Researcher: The target is D-alanyl-D-alanine dipeptidase, possibly only one domain of it, and the binder is a 63-residue minibinder.
Target sequence: MKIISDERLLKVPIKDNGEKLVDIKKYCPKVIVRPGAYIKKEGEKYFFKAAFVREGVAKRILVAQDLLPEGYKIILRCGYRPLSLQKKRYLWMYNKLKKKNSDWSKNKLAEETSKCVAPPDIVPPHSTGGAIDISILGANERQLDMGTRLGEFNEKTYTKSKMISSVATNNRSLLIKAMAKAGFVNYPTEWWHWSYGDRYWAAVKKKRYSIYNGL
Starting binder, the first parent: MLEERVEEIKERLREAAKTLTENQLYDIFEELLKALKEEFPDELGDMEKMSKIAYKIYKEFFA

A model of the two together, with the target as the first chain:
């Protein structure tokens, strides 16, 4: 599975279409918002922003929600992420990898970090309001087993990983089918990360430009 | 004061967590946050402060 490099993404021009951020809970009341545990003390002032997405994203979440089986609900873990919070998340991951891989060059560290967390010096997908991190609540009101927790950084988090159970594979397939039909594209190393309107989406769909700039 | 009410909310959530599902607990959490904001409208009209308080409660039960 091919990961589009940051260098290629930077070549995608941006023509922001002017869509506003909307509160997903007002737009699609069935969606459950559960901001991720990655929010640190300084990030706590952004708790409510995780529920916000571009209007076009909200419309597509509604489509995906309607495609799920009766009683199933999308869990939004992160929508809009202000650039300052994205900077903290990137630095946290960079330093974690540096501690575990003290012999890696700065270029190798940056490359590996970017596979997990978008660098703040590009237009990060979540900072456009175009990207979402999601999972699914099953009809029994428990999160579906996806093979990993959301936000892990290992080979099992790759969307099409063969290192996970058949139950988790089937649950991911449910997510993949709903999200793809709704018009999202997946980031291949993160089963939970889905894009619309941002540079990653534009690159995958071979658009001339993305429609969402950083906010 | 506000901090005392925040601790009271946490105690109510801890007790409710013994019998309720996570979704039921979250519904109560949102209801209690709305009531808290209504009780302290001047202090919690500041969305940064409201957000910080919401997260402090949230991370104990849902993070």
The structures here are computed, not measured, and each effect we discuss is read from how a structure prediction model scores the interface.

The first design combines N23I, E48Y and K56R. In the parent, Asn23 on helix 2 hydrogen-bonds to the target's Arg34. On helix 4, Glu48 packs against the target's Lys45 and forms a salt bridge with it, while Lys56 has no steady contact. Could these mutations weaken the interaction with the target?

Modeller: Yes, they likely weaken it. The model finds no placement it trusts for any of the three new side chains. Isoleucine can't replace asparagine's hydrogen bond, and tyrosine lacks glutamate's charge, so either loss may contribute, but the design can't separate them. The starting binder remains the parent.

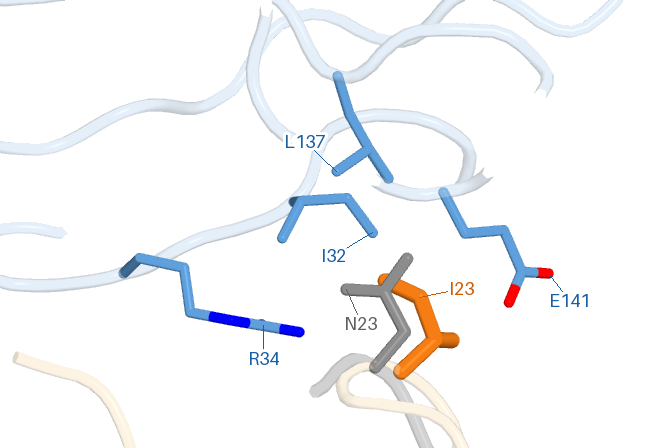
Close-up of N23I, with the old side chain in gray, the new one in orange and target residues, including Arg34 and Glu141, in blue. Only one of the repeated predictions is pictured each time, with dashes for its possible hydrogen bonds; the discussion ignores those that don't recur across predictions.

Researcher: Next is S51F, on helix 4. Ser51's side chain hydrogen-bonds to the backbone of the target's Glu44, Lys45 and Phe47, and it also packs on Lys45 and Phe48. Judge the variant: does binding to the target drop?

Modeller: Yes, the prediction is a drop. Phe51 has no reliable modelled position. Its side chain is bulky and can't hydrogen-bond, so it probably forfeits what the small, polar serine provides. The parent is unchanged.

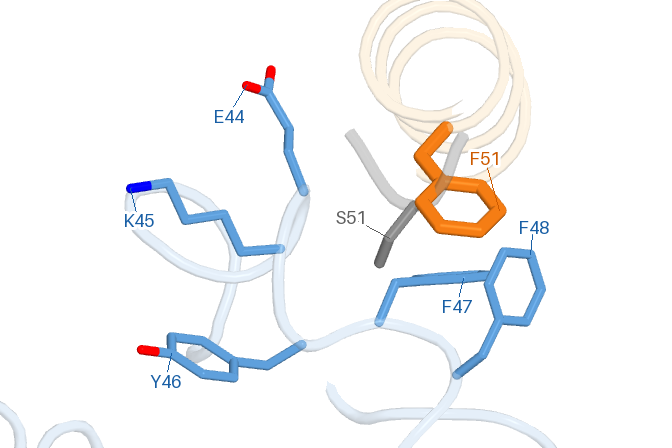
Close-up of S51F beside the target's Glu44, Lys45, Phe47 and Phe48.

Researcher: Y55F, also on helix 4. Tyr55 packs on the target's Ile39, Glu44 and Phe47, and its side chain hydrogen-bonds to the backbone of Ile39. Does Y55F reduce the binder's affinity for the target?

Modeller: No, the predicted affinity stays about where it was. Phe55 keeps all three packing contacts and loses only the hydrogen bond, which suggests that the hydroxyl contributes little here. With no gain, the tyrosine stays in the parent.

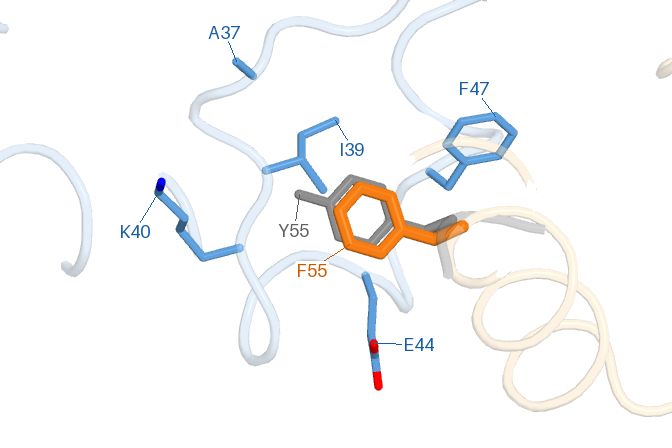
Close-up of Y55F near the target's Ile39, Glu44 and Phe47.

Researcher: Y58W, one turn further along helix 4. Tyr58 packs on the target's Arg34, Pro35 and Phe47, and hydrogen-bonds to the backbone of Pro35. Assess whether the variant is likely to gain or lose affinity for the target.

Modeller: Likely to lose affinity. Tryptophan is aromatic too, but the model can't place it with confidence. Its greater bulk may not fit where tyrosine does. Tyr58 stays.

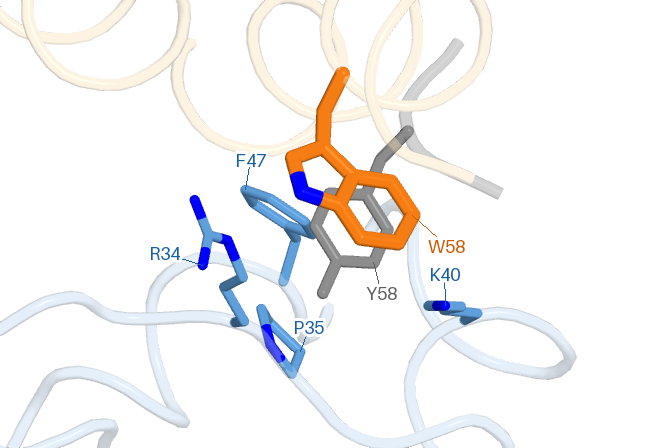
Close-up of Y58W by the target's Arg34, Pro35 and Phe47.

Researcher: Now three helix 4 mutations together: M47Q, K52Q and Y58G. Met47 packs on the target's Phe48, Lys52 lies against Glu44 and Lys45, and Tyr58 has the contacts just described. Is this variant going to bind the target worse?

Modeller: Yes, worse, by prediction, and none of the three new residues has a dependable pose. Glycine has no side chain to replace tyrosine's contacts, and glutamine is a polar partner for Phe48. Either could hurt, but their shares can't be told apart. The parent is still the starting binder.

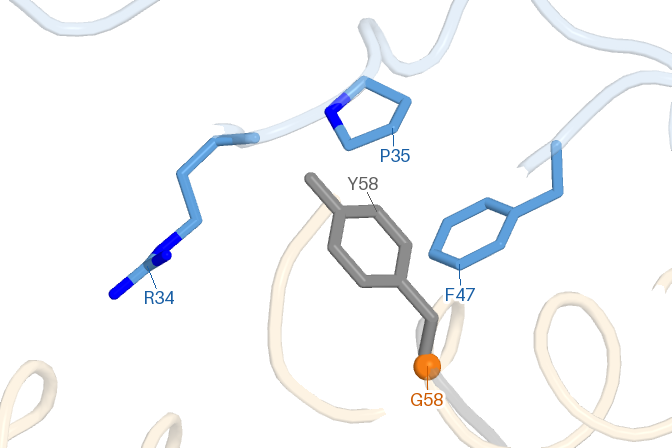
Close-up of Y58G near the target's Arg34, Pro35 and Phe47, with the variant laid onto the earlier design's pose.

Researcher: Back to position 55, with Y55E. The tyrosine there touches the target's Ile39, Glu44 and Phe47. Could Y55E weaken the interaction with the target?

Modeller: Yes, it likely weakens it. The glutamate isn't confidently placed. A negative charge close to the target's Glu44 is probably unwelcome. Tyr55 is retained.

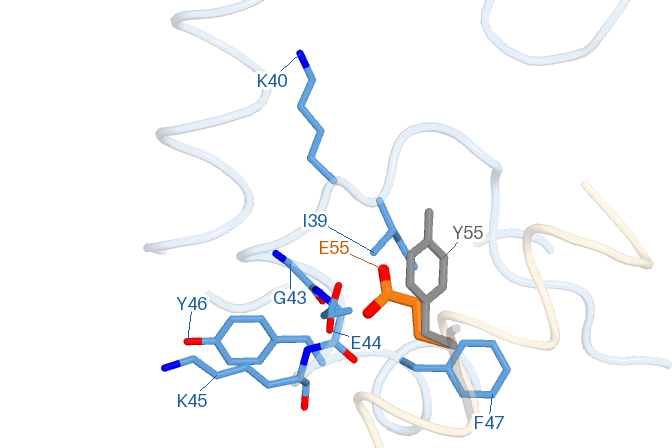
Close-up of Y55E near the target's Ile39, Glu44 and Phe47, with the variant laid onto the earlier design's pose.

Researcher: N23D, alone this time. Asn23 hydrogen-bonds to the target's Arg34. Judge the variant: does binding to the target drop?

Modeller: Yes, the model expects a drop, and it has no firm position for Asp23. That is surprising, since an acid could pair with Arg34. The target's Glu141, which the binder's nearby Thr21 hydrogen-bonds, may repel the added negative charge, but the contacts don't settle it. Asn23 stays in the parent.

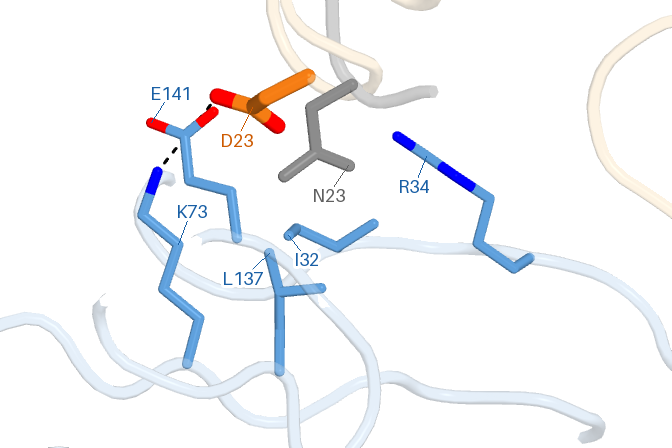
Close-up of N23D among target residues including Arg34 and Glu141.

Researcher: K56L, on helix 4. Lys56 makes no steady contact with the target. Does K56L reduce the binder's affinity for the target?

Modeller: No, predicted affinity is left much as it is. Leu56 has no confident pose either, and a residue that touches little has little to lose. The parent keeps its lysine.

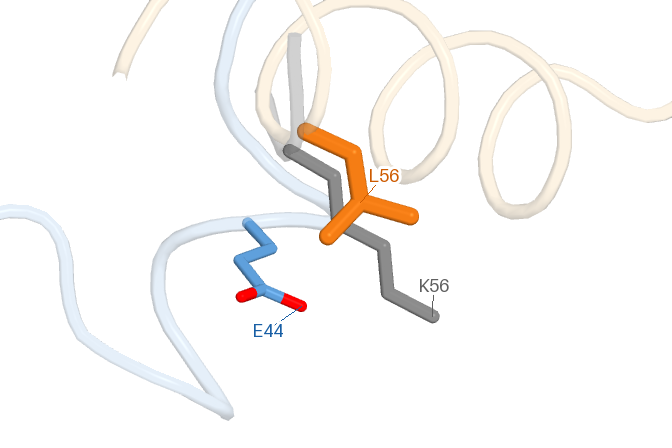
Close-up of K56L, with the target's Glu44 drawn.

Researcher: Y55A cuts the same tyrosine down to a methyl group, removing most of what packs on the target's Ile39, Glu44 and Phe47. Assess whether the variant is likely to gain or lose affinity for the target.

Modeller: Likely to gain affinity, and by a large margin. Ala55 still packs on Glu44 and Phe47. Around it, Lys56 now forms a salt bridge with Glu44, while Tyr58 and Lys59 pack on Ile39. Two contacts go: Glu48's salt bridge with Lys45 and Tyr58's hydrogen bond to the Pro35 backbone. The smaller side chain probably lets its neighbours sit closer to the target. Y55A is carried forward into the new parent.

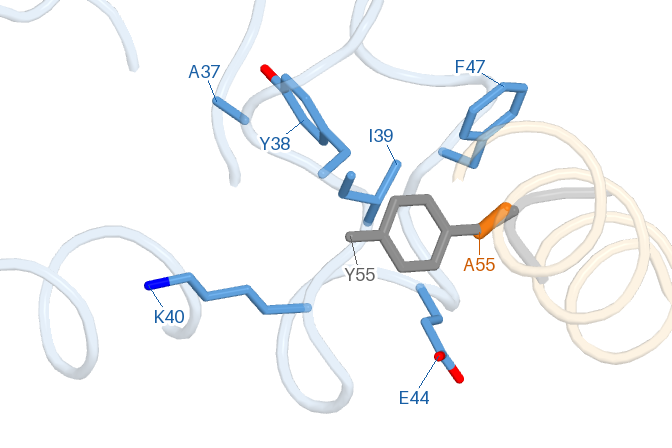
Close-up of Y55A near the target's Ile39, Glu44 and Phe47.

Researcher: On that parent, K52A. Lys52 packs on the target's Glu44 and Lys45. Is the K52A variant going to bind the target worse?

Modeller: Yes, worse, in the model's estimate. Ala52 hardly reaches Glu44 or Lys45. Tyr58 regains its hydrogen bond to the Pro35 backbone, but that doesn't make up the difference. The short side chain probably gives up too much packing. Lys52 stays.

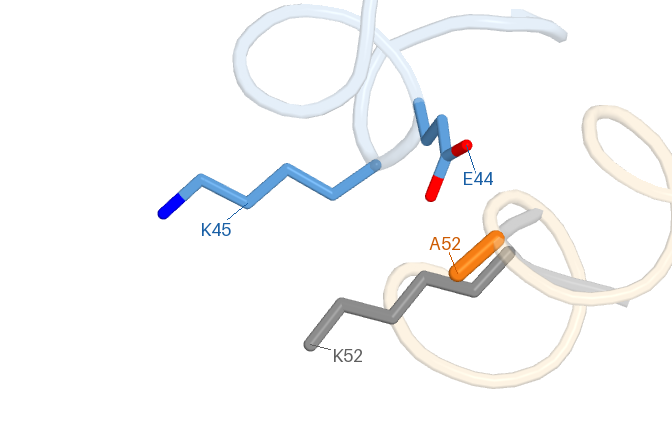
Close-up of K52A by the target's Glu44 and Lys45.

Researcher: E30L, on helix 2. Glu30 forms a salt bridge with the target's Lys25. Could E30L weaken the interaction with the target?

Modeller: Yes, it likely weakens it. Leu30 packs on the target's Phe47 and Phe48, but the whole binder shifts in the model. Asn23 trades Arg34 for Lys25 and the backbone of Val31 and Val33, Tyr26 leaves Arg34, and Met47 leaves Phe48. Losing the charge pair with Lys25 probably costs more than the new greasy contacts return. Glu30 is kept.

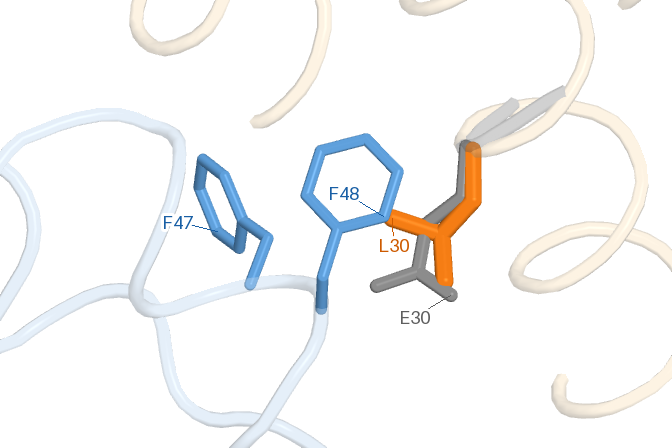
Close-up of E30L near the target's Phe47 and Phe48, with the old binder laid onto the new pose.

Researcher: Three mutations again: N23D, Y26S and E48D. Asn23 hydrogen-bonds to the target's Arg34, Tyr26 packs on that same arginine, and Glu48 packs on Lys45. Judge the variant: does binding to the target drop?

Modeller: Yes, a large drop is predicted, with no trustworthy pose for any of the three. Serine is too small to replace tyrosine's packing, and N23D already looked unfavorable in the earlier parent. The combination doesn't show how much each one matters. The parent stands.

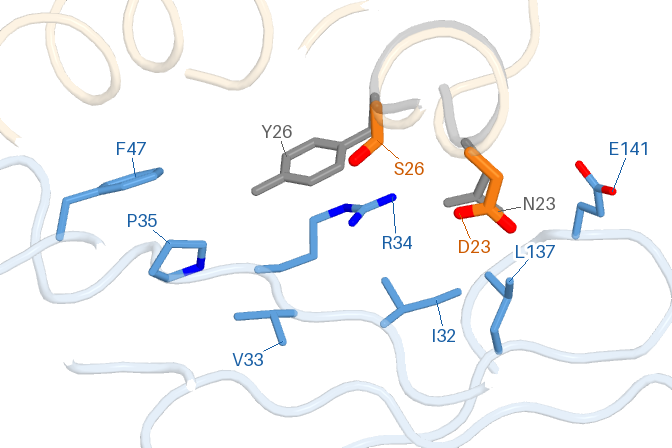
Close-up of N23D and Y26S around the target's Arg34, Pro35 and Glu141, with the variant laid onto the earlier design's pose.

Researcher: E48D returns, now with M50F and A63L. Glu48 packs on the target's Lys45, Met50 packs on Phe48, and Ala63, in the loop at the chain's end, only grazes Ile39. Does this set reduce the binder's affinity for the target?

Modeller: No, it is predicted to raise it. Asp48 and Phe50 keep their predecessors' contacts, while Leu63 reaches Gly36, Ile39 and Lys40. Tyr58 again hydrogen-bonds to the Pro35 backbone, and the salt bridge to Glu44 passes from Lys56 to Lys59, which leaves Ile39. Leucine's larger nonpolar surface may help, but the three weren't separated. All three join Y55A in the parent.

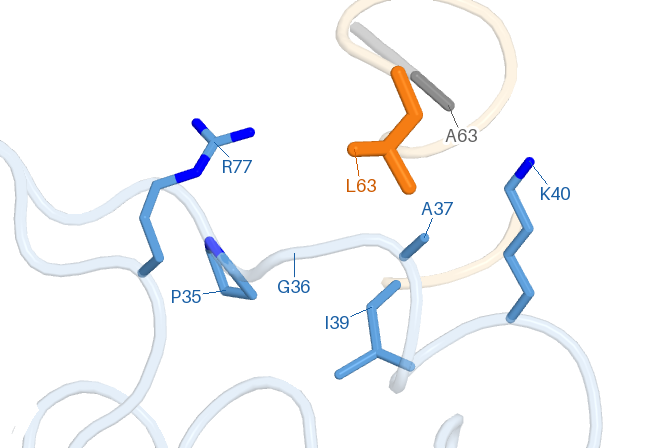
Close-up of A63L near the target's Gly36, Ile39 and Lys40.

Researcher: F50I, at a position that has just changed. Phe50 packs on the target's Phe48. Assess whether the variant is likely to gain or lose affinity for the target.

Modeller: Likely to lose affinity. Ile50 still packs on Phe48, though Leu63 lets go of Gly36. An aromatic ring probably suits Phe48 better than isoleucine's branched chain. Phe50 stays.

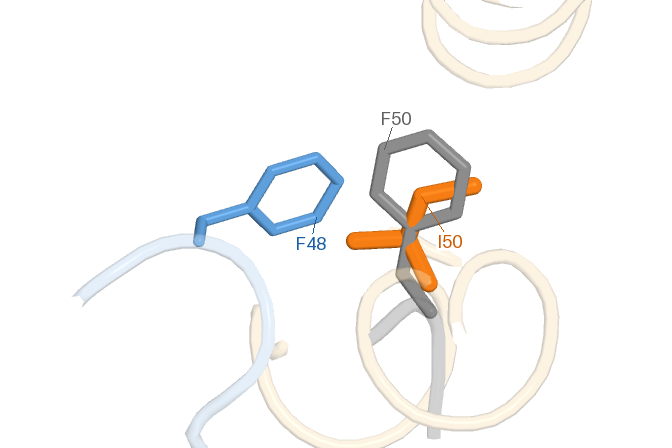
Close-up of F50I against the target's Phe48.

Researcher: T21V, in the loop before helix 2. Thr21 hydrogen-bonds to the target's Glu141. Is the T21V variant going to bind the target worse?

Modeller: Yes, much worse, according to the prediction, and Val21 has no settled pose. Valine is close to threonine in size but has no hydroxyl, so the lost hydrogen bond is the likely reason. Thr21 remains.

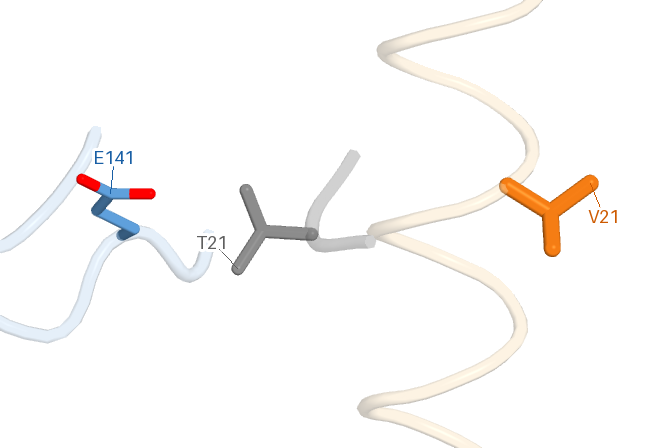
Close-up of T21V by the target's Glu141, with the variant laid onto the earlier design's pose.

Researcher: K59V, near the end of helix 4. Lys59 packs on the target's Lys40 and forms a salt bridge with Glu44. Could K59V weaken the interaction with the target?

Modeller: Unlikely; it should strengthen it. Val59 still packs on Lys40, and Lys56 takes over the salt bridge with Glu44. Removing a positive charge beside Lys40 probably helps. K59V is added to the parent.

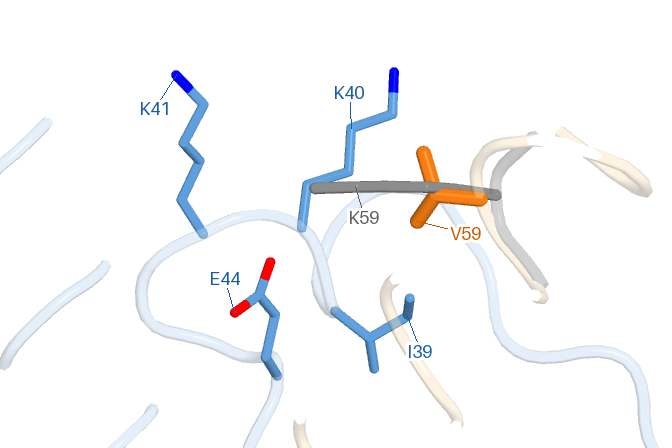
Close-up of K59V near the target's Lys40 and Glu44.

Researcher: A54E, on helix 4. Ala54 packs on the target's Phe47 and Phe48. Judge the variant: does binding to the target drop?

Modeller: Yes, a steep drop is predicted. Glu54 holds on to Phe47 only. Phe29 also loses Phe47, Phe50 loses Phe48 and Tyr58 loses Ile39, while Leu63 gains packing on Lys40. A charged side chain is probably a poor match for two phenylalanines. Ala54 is kept.

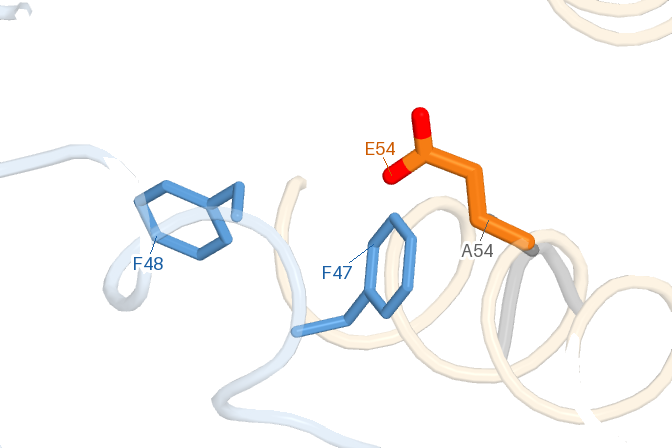
Close-up of A54E against the target's Phe47 and Phe48.

Researcher: K52T. Lys52 packs on the target's Glu44 and Lys45. Does K52T reduce the binder's affinity for the target?

Modeller: No, predicted affinity is about the same. Thr52 keeps Glu44 and loses Lys45. Since alanine did worse here, some reach seems to matter more than lysine's charge. The parent keeps Lys52.

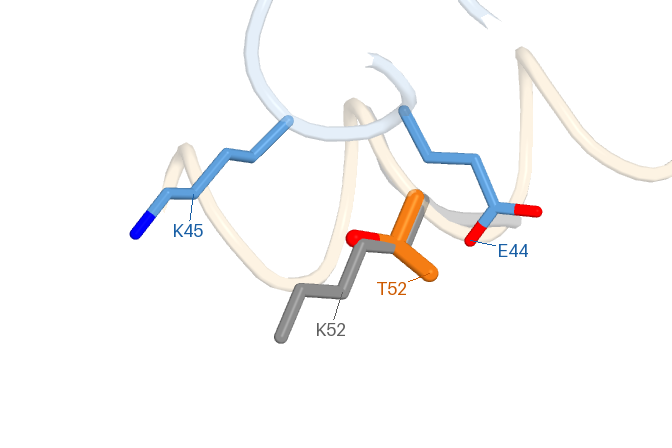
Close-up of K52T by the target's Glu44 and Lys45.

Researcher: Which design is best overall, and what does this target want from a binder?

Modeller: The best is the parent carrying Y55A, E48D, M50F, A63L and K59V, predicted to bind far better than the starting binder.
Final binder: MLEERVEEIKERLREAAKTLTENQLYDIFEELLKALKEEFPDELGDMDKFSKIAAKIYVEFFL

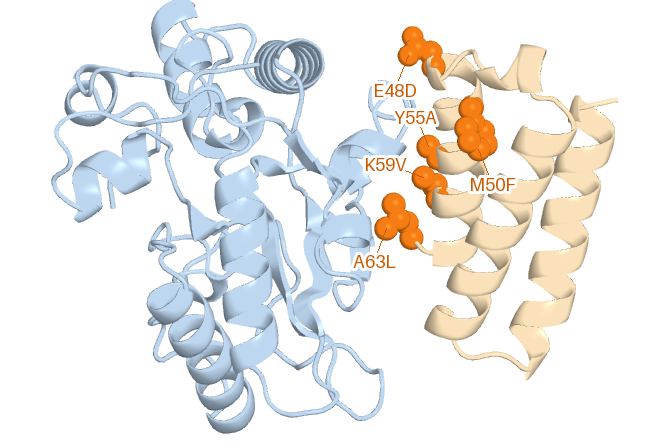
The whole final complex, with the target in pale blue, the binder in pale orange and the side chains that differ from the start as orange spheres.

Modeller: The predictions favor a helix 4 that is small where it meets the target closely and nonpolar where it meets phenylalanine. Position 55 favors alanine over tyrosine, phenylalanine or glutamate. Position 54 also favors alanine, and a charge there looks costly. Facing the target's Phe48, position 50 favors phenylalanine over isoleucine. Met47 fits the same pattern, though it was changed only in a group. Position 51 favors serine, whose side chain hydrogen-bonds to the target's backbone. Position 58 favors tyrosine, with tryptophan predicted worse.

Around the target's charges, position 52 accepts lysine or threonine but not alanine. Valine suits position 59, leaving Lys56 to pair with Glu44. K56L was neutral, but only in the starting binder, where Lys56 had no such partner. Asp48 and Leu63 arrived together with M50F, so their own value is unproven.

On the helix 2 side, the predictions favor keeping Thr21, Asn23 and Glu30, the last for its salt bridge with Lys25. Tyr26 probably belongs with them, though it was changed only in a group. What to avoid is bulk at 51 or 55, an acid at 23, 54 or 55, and the loss of the polar groups at 21 and 30.